The target was a four helix bundle protein from an unclassified Microcoleus.

Target sequence: MSHREQYIWQRGIYLCQLCYELTKSFHPSELYGITSQIRCASVSIPANIAEGYGRVTRQEYIRYLRIALGSLRELDTHLVISEKVGFAAL

Starting nanobody (VHH), numbered sequentially along the chain: QVQLVESGGGLVRPGGSLRLSCAASGSISSFLATGWYRQAPGKQRELVARIINPVNTKYADSVKGRFTISRDNAKNAVYLQMNSLKPEDTAVYYCNAFDLENLFREYWGQGTQVTVSS

In silico complex, binder last:
């Protein structure tokens, strides 16, 4: 069974799509700033889910899921900052 | 678990207006995306409008300029203002949300019927 059949991986991919769509609305001056940070954190989530699926032991699997959760918390922080600072404002 | 409950559907004549509301049973501040989908009998469910927090909005081409989506975090609600309604807007309208905090869980409401006819 492929990691592509996991609902959590598929949701992680959708999360990335939403984040890329959102950050297209951001001012181009943020391309290497908050836009890059959001996109990087978002792609890390499904990547670590997929990495964990390929591991032999449950402990290693859980370790990668914890890394993905850490990236999710980082992403959430970036999104909150984007809202409070107004990076997407016209 | 968050529950989404739609309201505001009904029967309206062509050219009329309706406002759909989607009430969440909890805080919507963690929702990355909230939106409205619709499904007419025999058709696939389609996106009508979506907000990606904090600023991105998207509309289906068929409703652009007629429908407006909005979000009220204080009331934990999402709205769809539907103006200049046409018979082809007839469908069941579903509220949808994508939540970051609950492992990117997606929530769906039960739907509200909108019927546009003479």
């Amino acid at each position: 069974m492929s990691h592509r059949e996991q609902y959590i991986w598929q949701r992680g991919i959708y999360l990335c799509q939403l984040c890329y769509e959102l950050t297209k609305s951001f001012h181009p001056s943020e391309l290497y700033g908050i836009t890059s940070q959001i996109r990087c954190a978002s792609v890390s989530i499904p990547a670590n889910i997929a990495e964990g699926y390929g591991r032999v032991t449950r402990q290693e699997y859980i370790r990668y899921l914890r890394i993905a959760l850490g990236s999710l918390r980082e992403l959430d922080t970036h999104l909150v900052i984007s809202e409070k600072v107004g990076f997407a404002a016209l | 678990q968050v529950q989404l409950v739609e309201s505001g559907g009904g029967l309206v004549r062509p050219g009329g207006s309706l406002r759909l509301s989607c009430a969440a049973s909890g805080s919507i501040s963690s929702f990355l995306a909230t939106g409205w989908y619709r499904q007419a009998p025999g058709k696939q469910r389609e996106l009508v409008a979506r907000i990606i927090n904090p600023v991105n909005t998207k509309y289906a081409d068929s409703v652009k300029g007629r429908f407006t989506i909005s979000r009220d975090n204080a009331k934990n609600a999402v709205y769809l203002q539907m103006n200049s309604l046409k018979p082809e807007d007839t469908a069941v309208y579903y509220c949808n949300a994508f939540d970051l905090e609950n492992l990117f869980r997606e929530y769906w409401g039960q739907g509200t019927q909108v019927t546009v006819s003479s």

All structures and binding effects described here were predicted by computation, and none was measured experimentally.

## Variant 1: F104D

F104D, in the binder's CDR3, increased predicted affinity. Phe104 had lain against the target's Ile8, Arg11, Leu15, Ile45 and Leu72, whereas Asp104 only grazed Tyr7 and Ile8. Meanwhile, the binder's Leu103 gained contact with target Leu15. Giving up so much packing would normally be costly, so the loop may have settled better without the ring. This variant became the current lead.

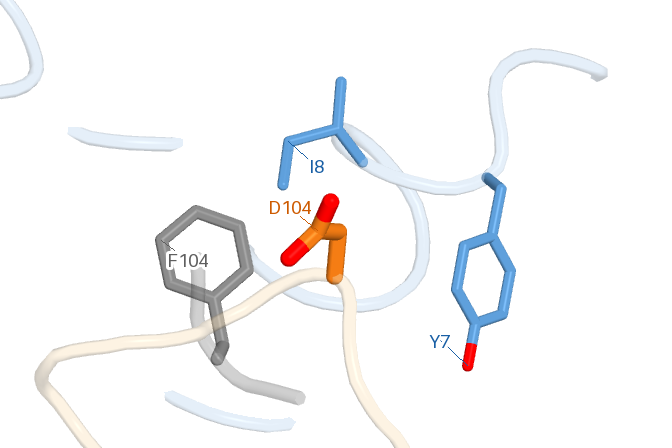
F104D near target Tyr7 and Ile8, with the old binder laid onto the new pose (old side chain gray, new one orange, target residues blue). Here and below, any dashes link polar atoms that lie close in one sampled model; some don't hold up in repeat predictions, and the text doesn't count them.

## Variant 2: N53S+F98G

N53S+F98G was predicted to be very harmful, and no reliable binding pose emerged. In CDR2, Asn53 had only brushed target Leu22 and Glu83, but Phe98 in CDR3 had covered Arg11, Tyr14, Leu15 and Leu18. Losing that ring was the likelier cause, although the substitutions were not tested separately.

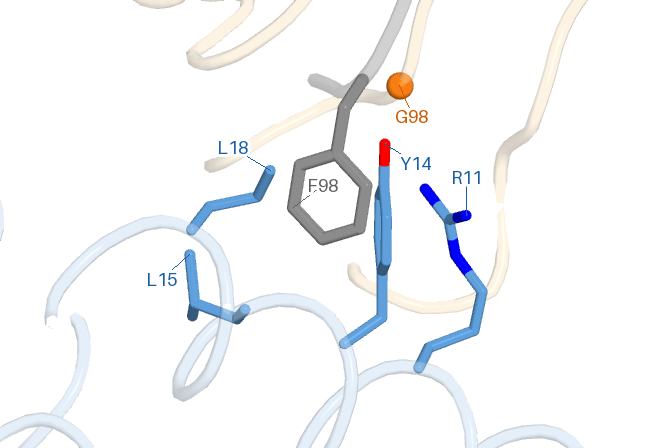
F98G with target Arg11, Tyr14, Leu15 and Leu18.

## Variant 3: R105I+E106D

Predicted affinity rose with R105I+E106D in CDR3. Ile105 kept the backbone hydrogen bond that Arg105 had made to target Arg11. Glu106 had scarcely reached the target's Tyr7 and Arg11, whereas the shorter Asp106 formed a salt bridge with Arg11. Both the new bridge and the removal of a positive charge nearby could have contributed. The pair was carried forward.

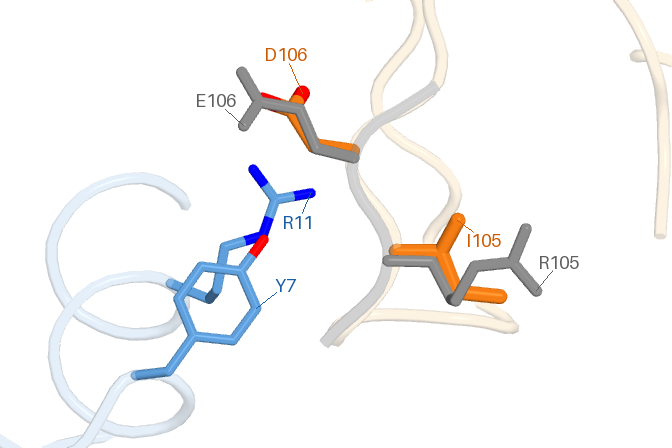
R105I+E106D with target Tyr7 and Arg11.

## Variant 4: I52Q+D106E

With I52Q+D106E, predicted affinity fell sharply, and the binder could not be placed with confidence. Ile52 in CDR2 had rested on target Leu18, Glu21 and Leu22, a largely nonpolar patch that probably suited glutamine poorly. The other substitution reversed the change that had supplied the salt bridge to target Arg11. Earlier designs had docked with Glu106, which pointed suspicion toward Gln52.

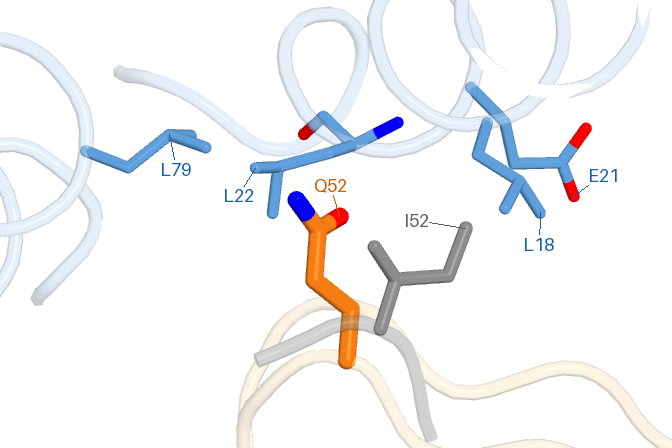
I52Q laid onto the earlier design's pose, with target Leu18, Glu21, Leu22 and Leu79.

## Variant 5: L100F

The CDR3 substitution L100F was predicted to be harmful. Leu100 had touched target Asp76, and Phe100 also reached Leu72 and Leu79. Elsewhere, the binder's Asp104 gained a salt bridge with target Arg4, but its Glu101 came close to target Asp76. Repulsion between those two acids may have outweighed the added contacts.

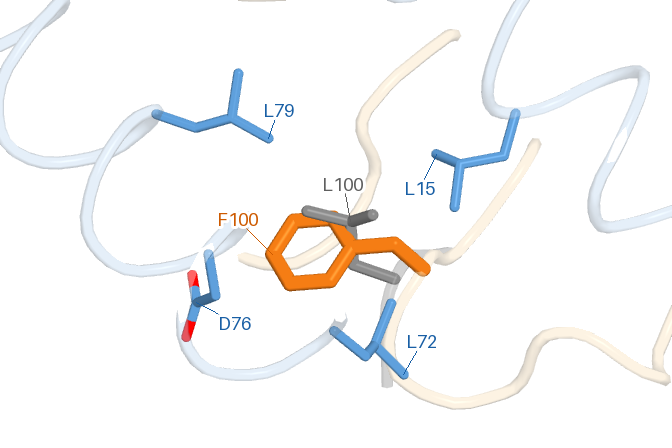
L100F with target Leu15, Leu72, Asp76 and Leu79.

## Variant 6: R50N+I52V

R50N+I52V, both in CDR2, caused a large decrease in predicted affinity and left no credible pose. Arg50 had lain against target Leu18 and formed a salt bridge with Glu21, for which asparagine lacks both the reach and the charge. Valine also trimmed the side chain that had covered target Leu18, Glu21 and Leu22. Either loss could have mattered.

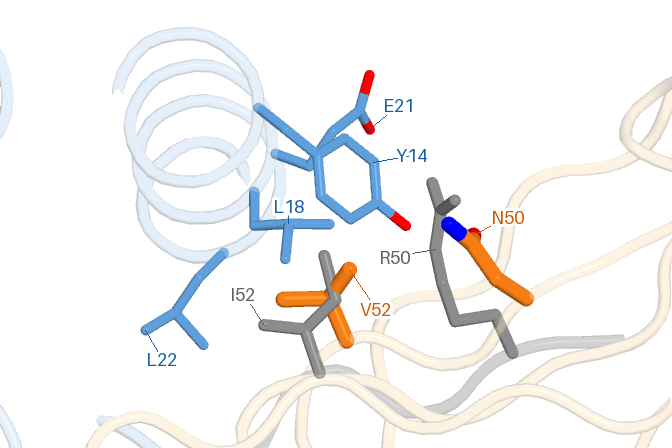
R50N+I52V with target Tyr14, Leu18, Glu21 and Leu22.

## Variant 7: R50H

On its own, R50H was predicted to be severely harmful, with no dependable model of the complex. Histidine is shorter than arginine and mostly uncharged at neutral pH. It probably could not both cover target Leu18 and pair with Glu21, as Arg50 had done. This single substitution tied the loss to position 50 itself.

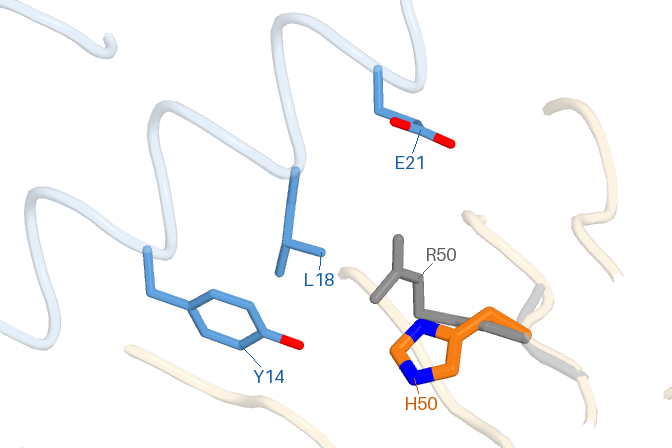
R50H laid onto the earlier design's pose, with target Tyr14, Leu18 and Glu21.

## Variant 8: L103K

Predicted affinity dropped steeply with L103K in CDR3, and the binding pose became uncertain. Leu103 had nestled against target Ile8 and Leu15 while its backbone hydrogen-bonded to Arg11. Lysine would have brought a charge onto a hydrophobic surface, next to an already positive arginine, which plausibly explained the loss.

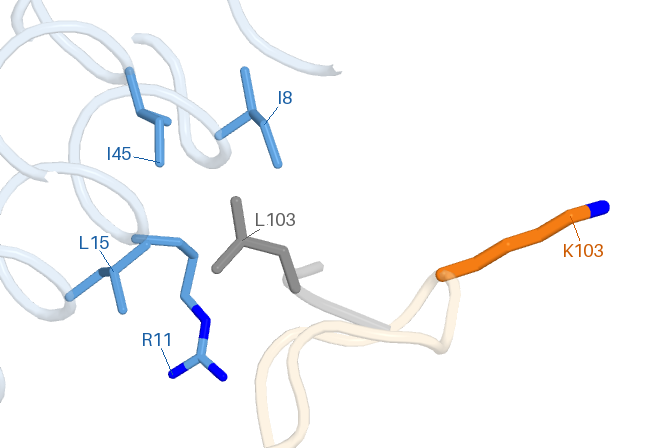
L103K laid onto the earlier design's pose, with target Ile8, Arg11, Leu15 and Ile45.

## Variant 9: L100F+D104W

L100F+D104W greatly decreased predicted affinity. Phe100 extended beyond target Asp76 to Leu15, Leu72, Leu75 and Leu79, while Trp104 merely retained the backbone hydrogen bond to Tyr7. However, the binder's Leu32 lost target Leu79, and its Leu103 lost Ile8. The result was worse than for L100F alone, suggesting that a second bulky ring further disturbed the fit.

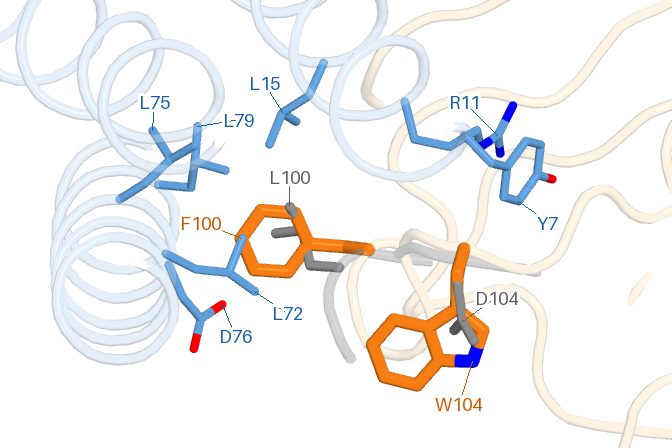
L100F+D104W with target Tyr7, Arg11, Leu15, Leu72, Leu75, Asp76 and Leu79.

## Variant 10: E101R+I105R

Two CDR3 substitutions, E101R+I105R, were together predicted to be harmful. Glu101 had made no steady contact, and Arg101 only skimmed target Asp76, without forming a salt bridge. Arg105 kept the backbone bond to target Arg11. The binder's Leu103 traded target Leu15 for Arg11, while Arg50 gained a hydrogen bond to Tyr14 and Pro54 reached Ala88. Extra positive charge near Arg11 may have been unfavorable, but the contacts gave no clear answer.

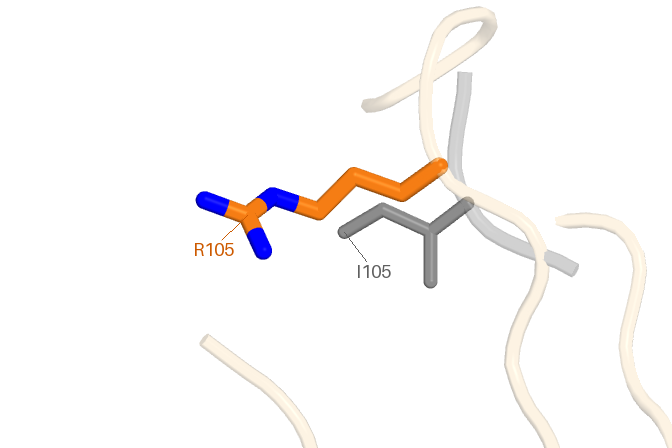
I105R, with no target residue close enough to be drawn.

## Variant 11: L32R+F98P

A large loss of predicted affinity followed L32R+F98P, for which no trustworthy pose was found. Leu32 in CDR1 had contacted target Leu18 and Leu79, and Phe98 had spanned Arg11, Tyr14, Leu15 and Leu18. Arginine introduced a charge among leucines, while proline removed the ring and constrained the backbone. Both plausibly damaged the hydrophobic center of the interface.

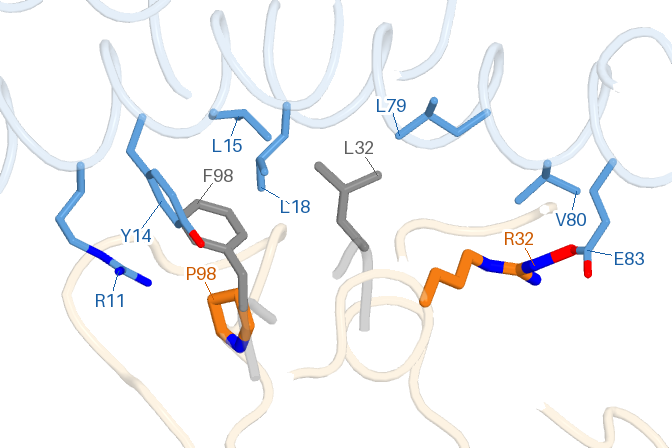
L32R+F98P with target Arg11, Tyr14, Leu15, Leu18, Leu79, Val80 and Glu83.

## Variant 12: I105P

I105P was predicted to be highly harmful. Pro105 still touched target Arg11, but the backbone hydrogen bond was gone. The binder's Leu32, Ala33 and Pro54 lost target Leu79, Leu18 and Leu22, respectively. New contacts from Leu100 to target Leu15 and Leu72, and from Arg50 to Tyr14, did not compensate. Proline's rigid backbone probably reshaped CDR3 and shifted the whole binder.

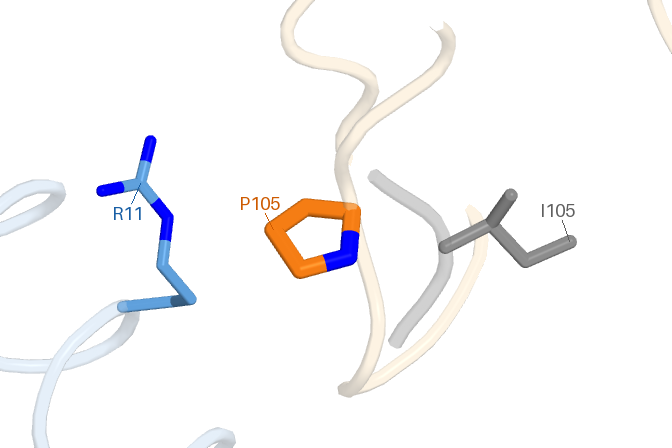
I105P with target Arg11, the old binder laid onto the new pose.

## Variant 13: D104R

D104R was predicted to be harmless, leaving affinity about the same. Arg104 preserved the backbone hydrogen bond to target Tyr7 and added contact with Ile8. The binder's Leu103 exchanged Ile8 for target Leu72, and Arg50 gained a hydrogen bond to Tyr14. Tolerance of either charge suggested that Asp104 had not helped through its negative charge. The current lead kept Asp104.

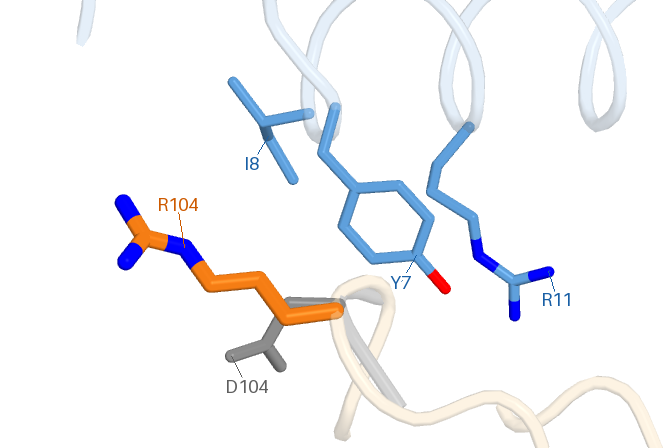
D104R with target Tyr7, Ile8 and Arg11.

## Variant 14: N56T+L103I

N56T+L103I was predicted to be helpful. In CDR2, Thr56 retained the contact with target Leu22 and the hydrogen bond to Ser25, but gave up Asn56's packing and hydrogen bond with Glu21. The binder's Lys58 now touched that glutamate. Ile103 kept target Ile8 and the backbone bond to Arg11, exchanging Leu15 for Leu72.

Elsewhere, binder Arg50 hydrogen-bonded to target Tyr14, Pro54 moved from Leu22 to Ala88, and Leu100 left Asp76. Both substitutions preserved the chemistry of their sites and perhaps refined the fit, though neither could be credited alone. This variant became the current lead.

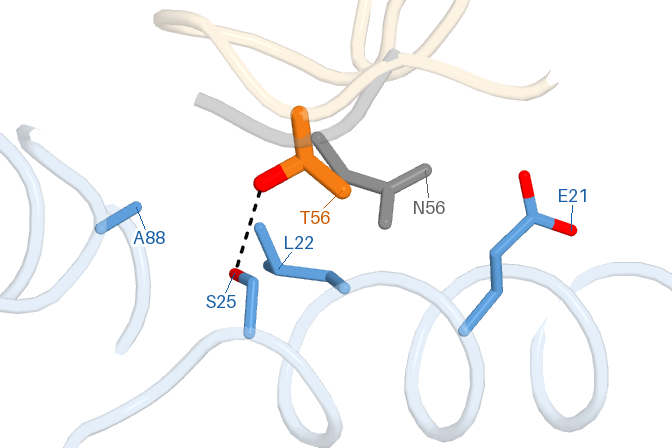
N56T with target Glu21, Leu22, Ser25 and Ala88.

## Variant 15: T56M

Predicted affinity decreased with T56M. Met56 lay against target Glu21 and Leu22 but lacked the hydroxyl that had bonded to Ser25. Although the binder's Lys58 gained a salt bridge with Glu21, its Asn53 lost a hydrogen bond to target Glu83, Pro54 lost Ala88, and Leu32 lost Leu79. A small polar residue seemed to seat CDR2 better.

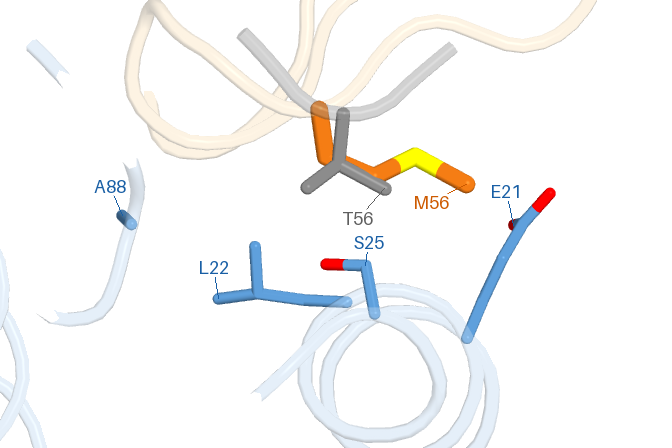
T56M with target Glu21, Leu22, Ser25 and Ala88.

## Variant 16: F98M+L100I

F98M+L100I lowered predicted affinity. Met98 kept target Tyr14, Leu15 and Leu18 but not Arg11. Ile100 reached Leu15, Leu72 and Asp76 as well as Leu79, and binder Ile103 also gained Leu15. However, the binder's Arg50 lost its bond to Tyr14, Val55 lost Ala88, and Glu101 approached target Asp76, as it had with L100F. The missing ring, the acid repulsion or both may have been responsible.

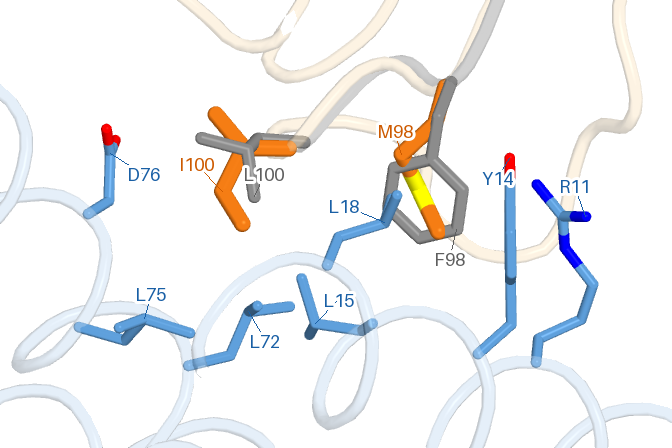
F98M+L100I with target Arg11, Tyr14, Leu15, Leu18, Leu72, Leu75 and Asp76.

## Variant 17: R50Y+D106A

R50Y+D106A was predicted to be very harmful and yielded no convincing pose. Arg50 had engaged target Tyr14, Leu18 and Glu21, and Asp106 had paired with Arg11. Neutral replacements could sustain neither salt bridge. The result resembled the other substitutions of Arg50, so the cost of Ala106 remained unknown.

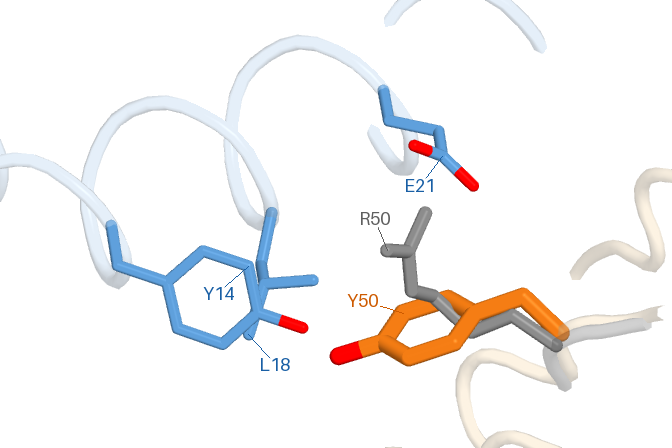
R50Y laid onto the earlier design's pose, with target Tyr14, Leu18 and Glu21.

## The final design and the target's preferences

The best design was variant 14, carrying N56T+L103I+F104D+R105I+E106D. Its predicted affinity was far higher than that of the starting nanobody, and its interface was modelled with confidence.

Final sequence: QVQLVESGGGLVRPGGSLRLSCAASGSISSFLATGWYRQAPGKQRELVARIINPVTTKYADSVKGRFTISRDNAKNAVYLQMNSLKPEDTAVYYCNAFDLENIDIDYWGQGTQVTVSS

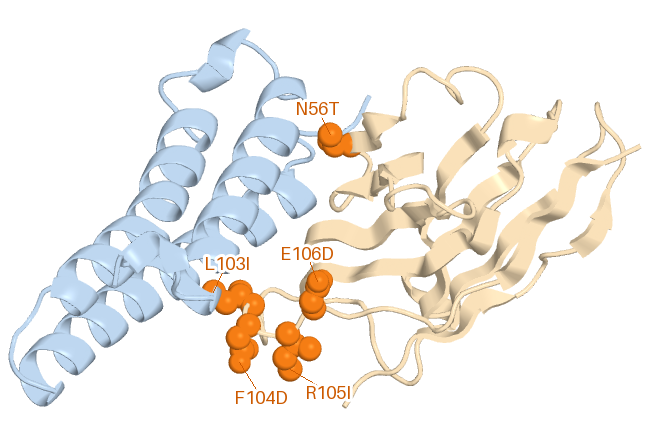
The final complex, with the target pale blue, the binder pale orange and the side chains that differ from the start as orange spheres.

The predictions favored hydrophobic cover for the target's helical face. Binder Phe98 lay over Tyr14, Leu15 and Leu18, Ile52 over Leu18 and Leu22, Leu32 over Leu18 and Leu79, and Ile103 against Ile8 and Leu72. Of these, only position 103 was changed alone, so the evidence for the others came from paired substitutions.

Around that center, the models favored specific polar partners: Arg50 for target Glu21 and Tyr14, and a small hydrogen-bonding residue at 56 for Ser25. Target Arg11 was held by Asp106 and the backbone of binder residues 103 and 105. Position 104, whose backbone bonded to target Tyr7, accepted either aspartate or arginine.

The predictions argued against replacing Arg50, putting charge into the hydrophobic contacts, or placing proline at 105 or a large aromatic ring at 100 or 104. They also disfavored changes that brought binder Glu101 toward target Asp76. Broader packing at one position was repeatedly accompanied by lower predicted affinity, so each substitution had to be judged by its effect on the whole interface.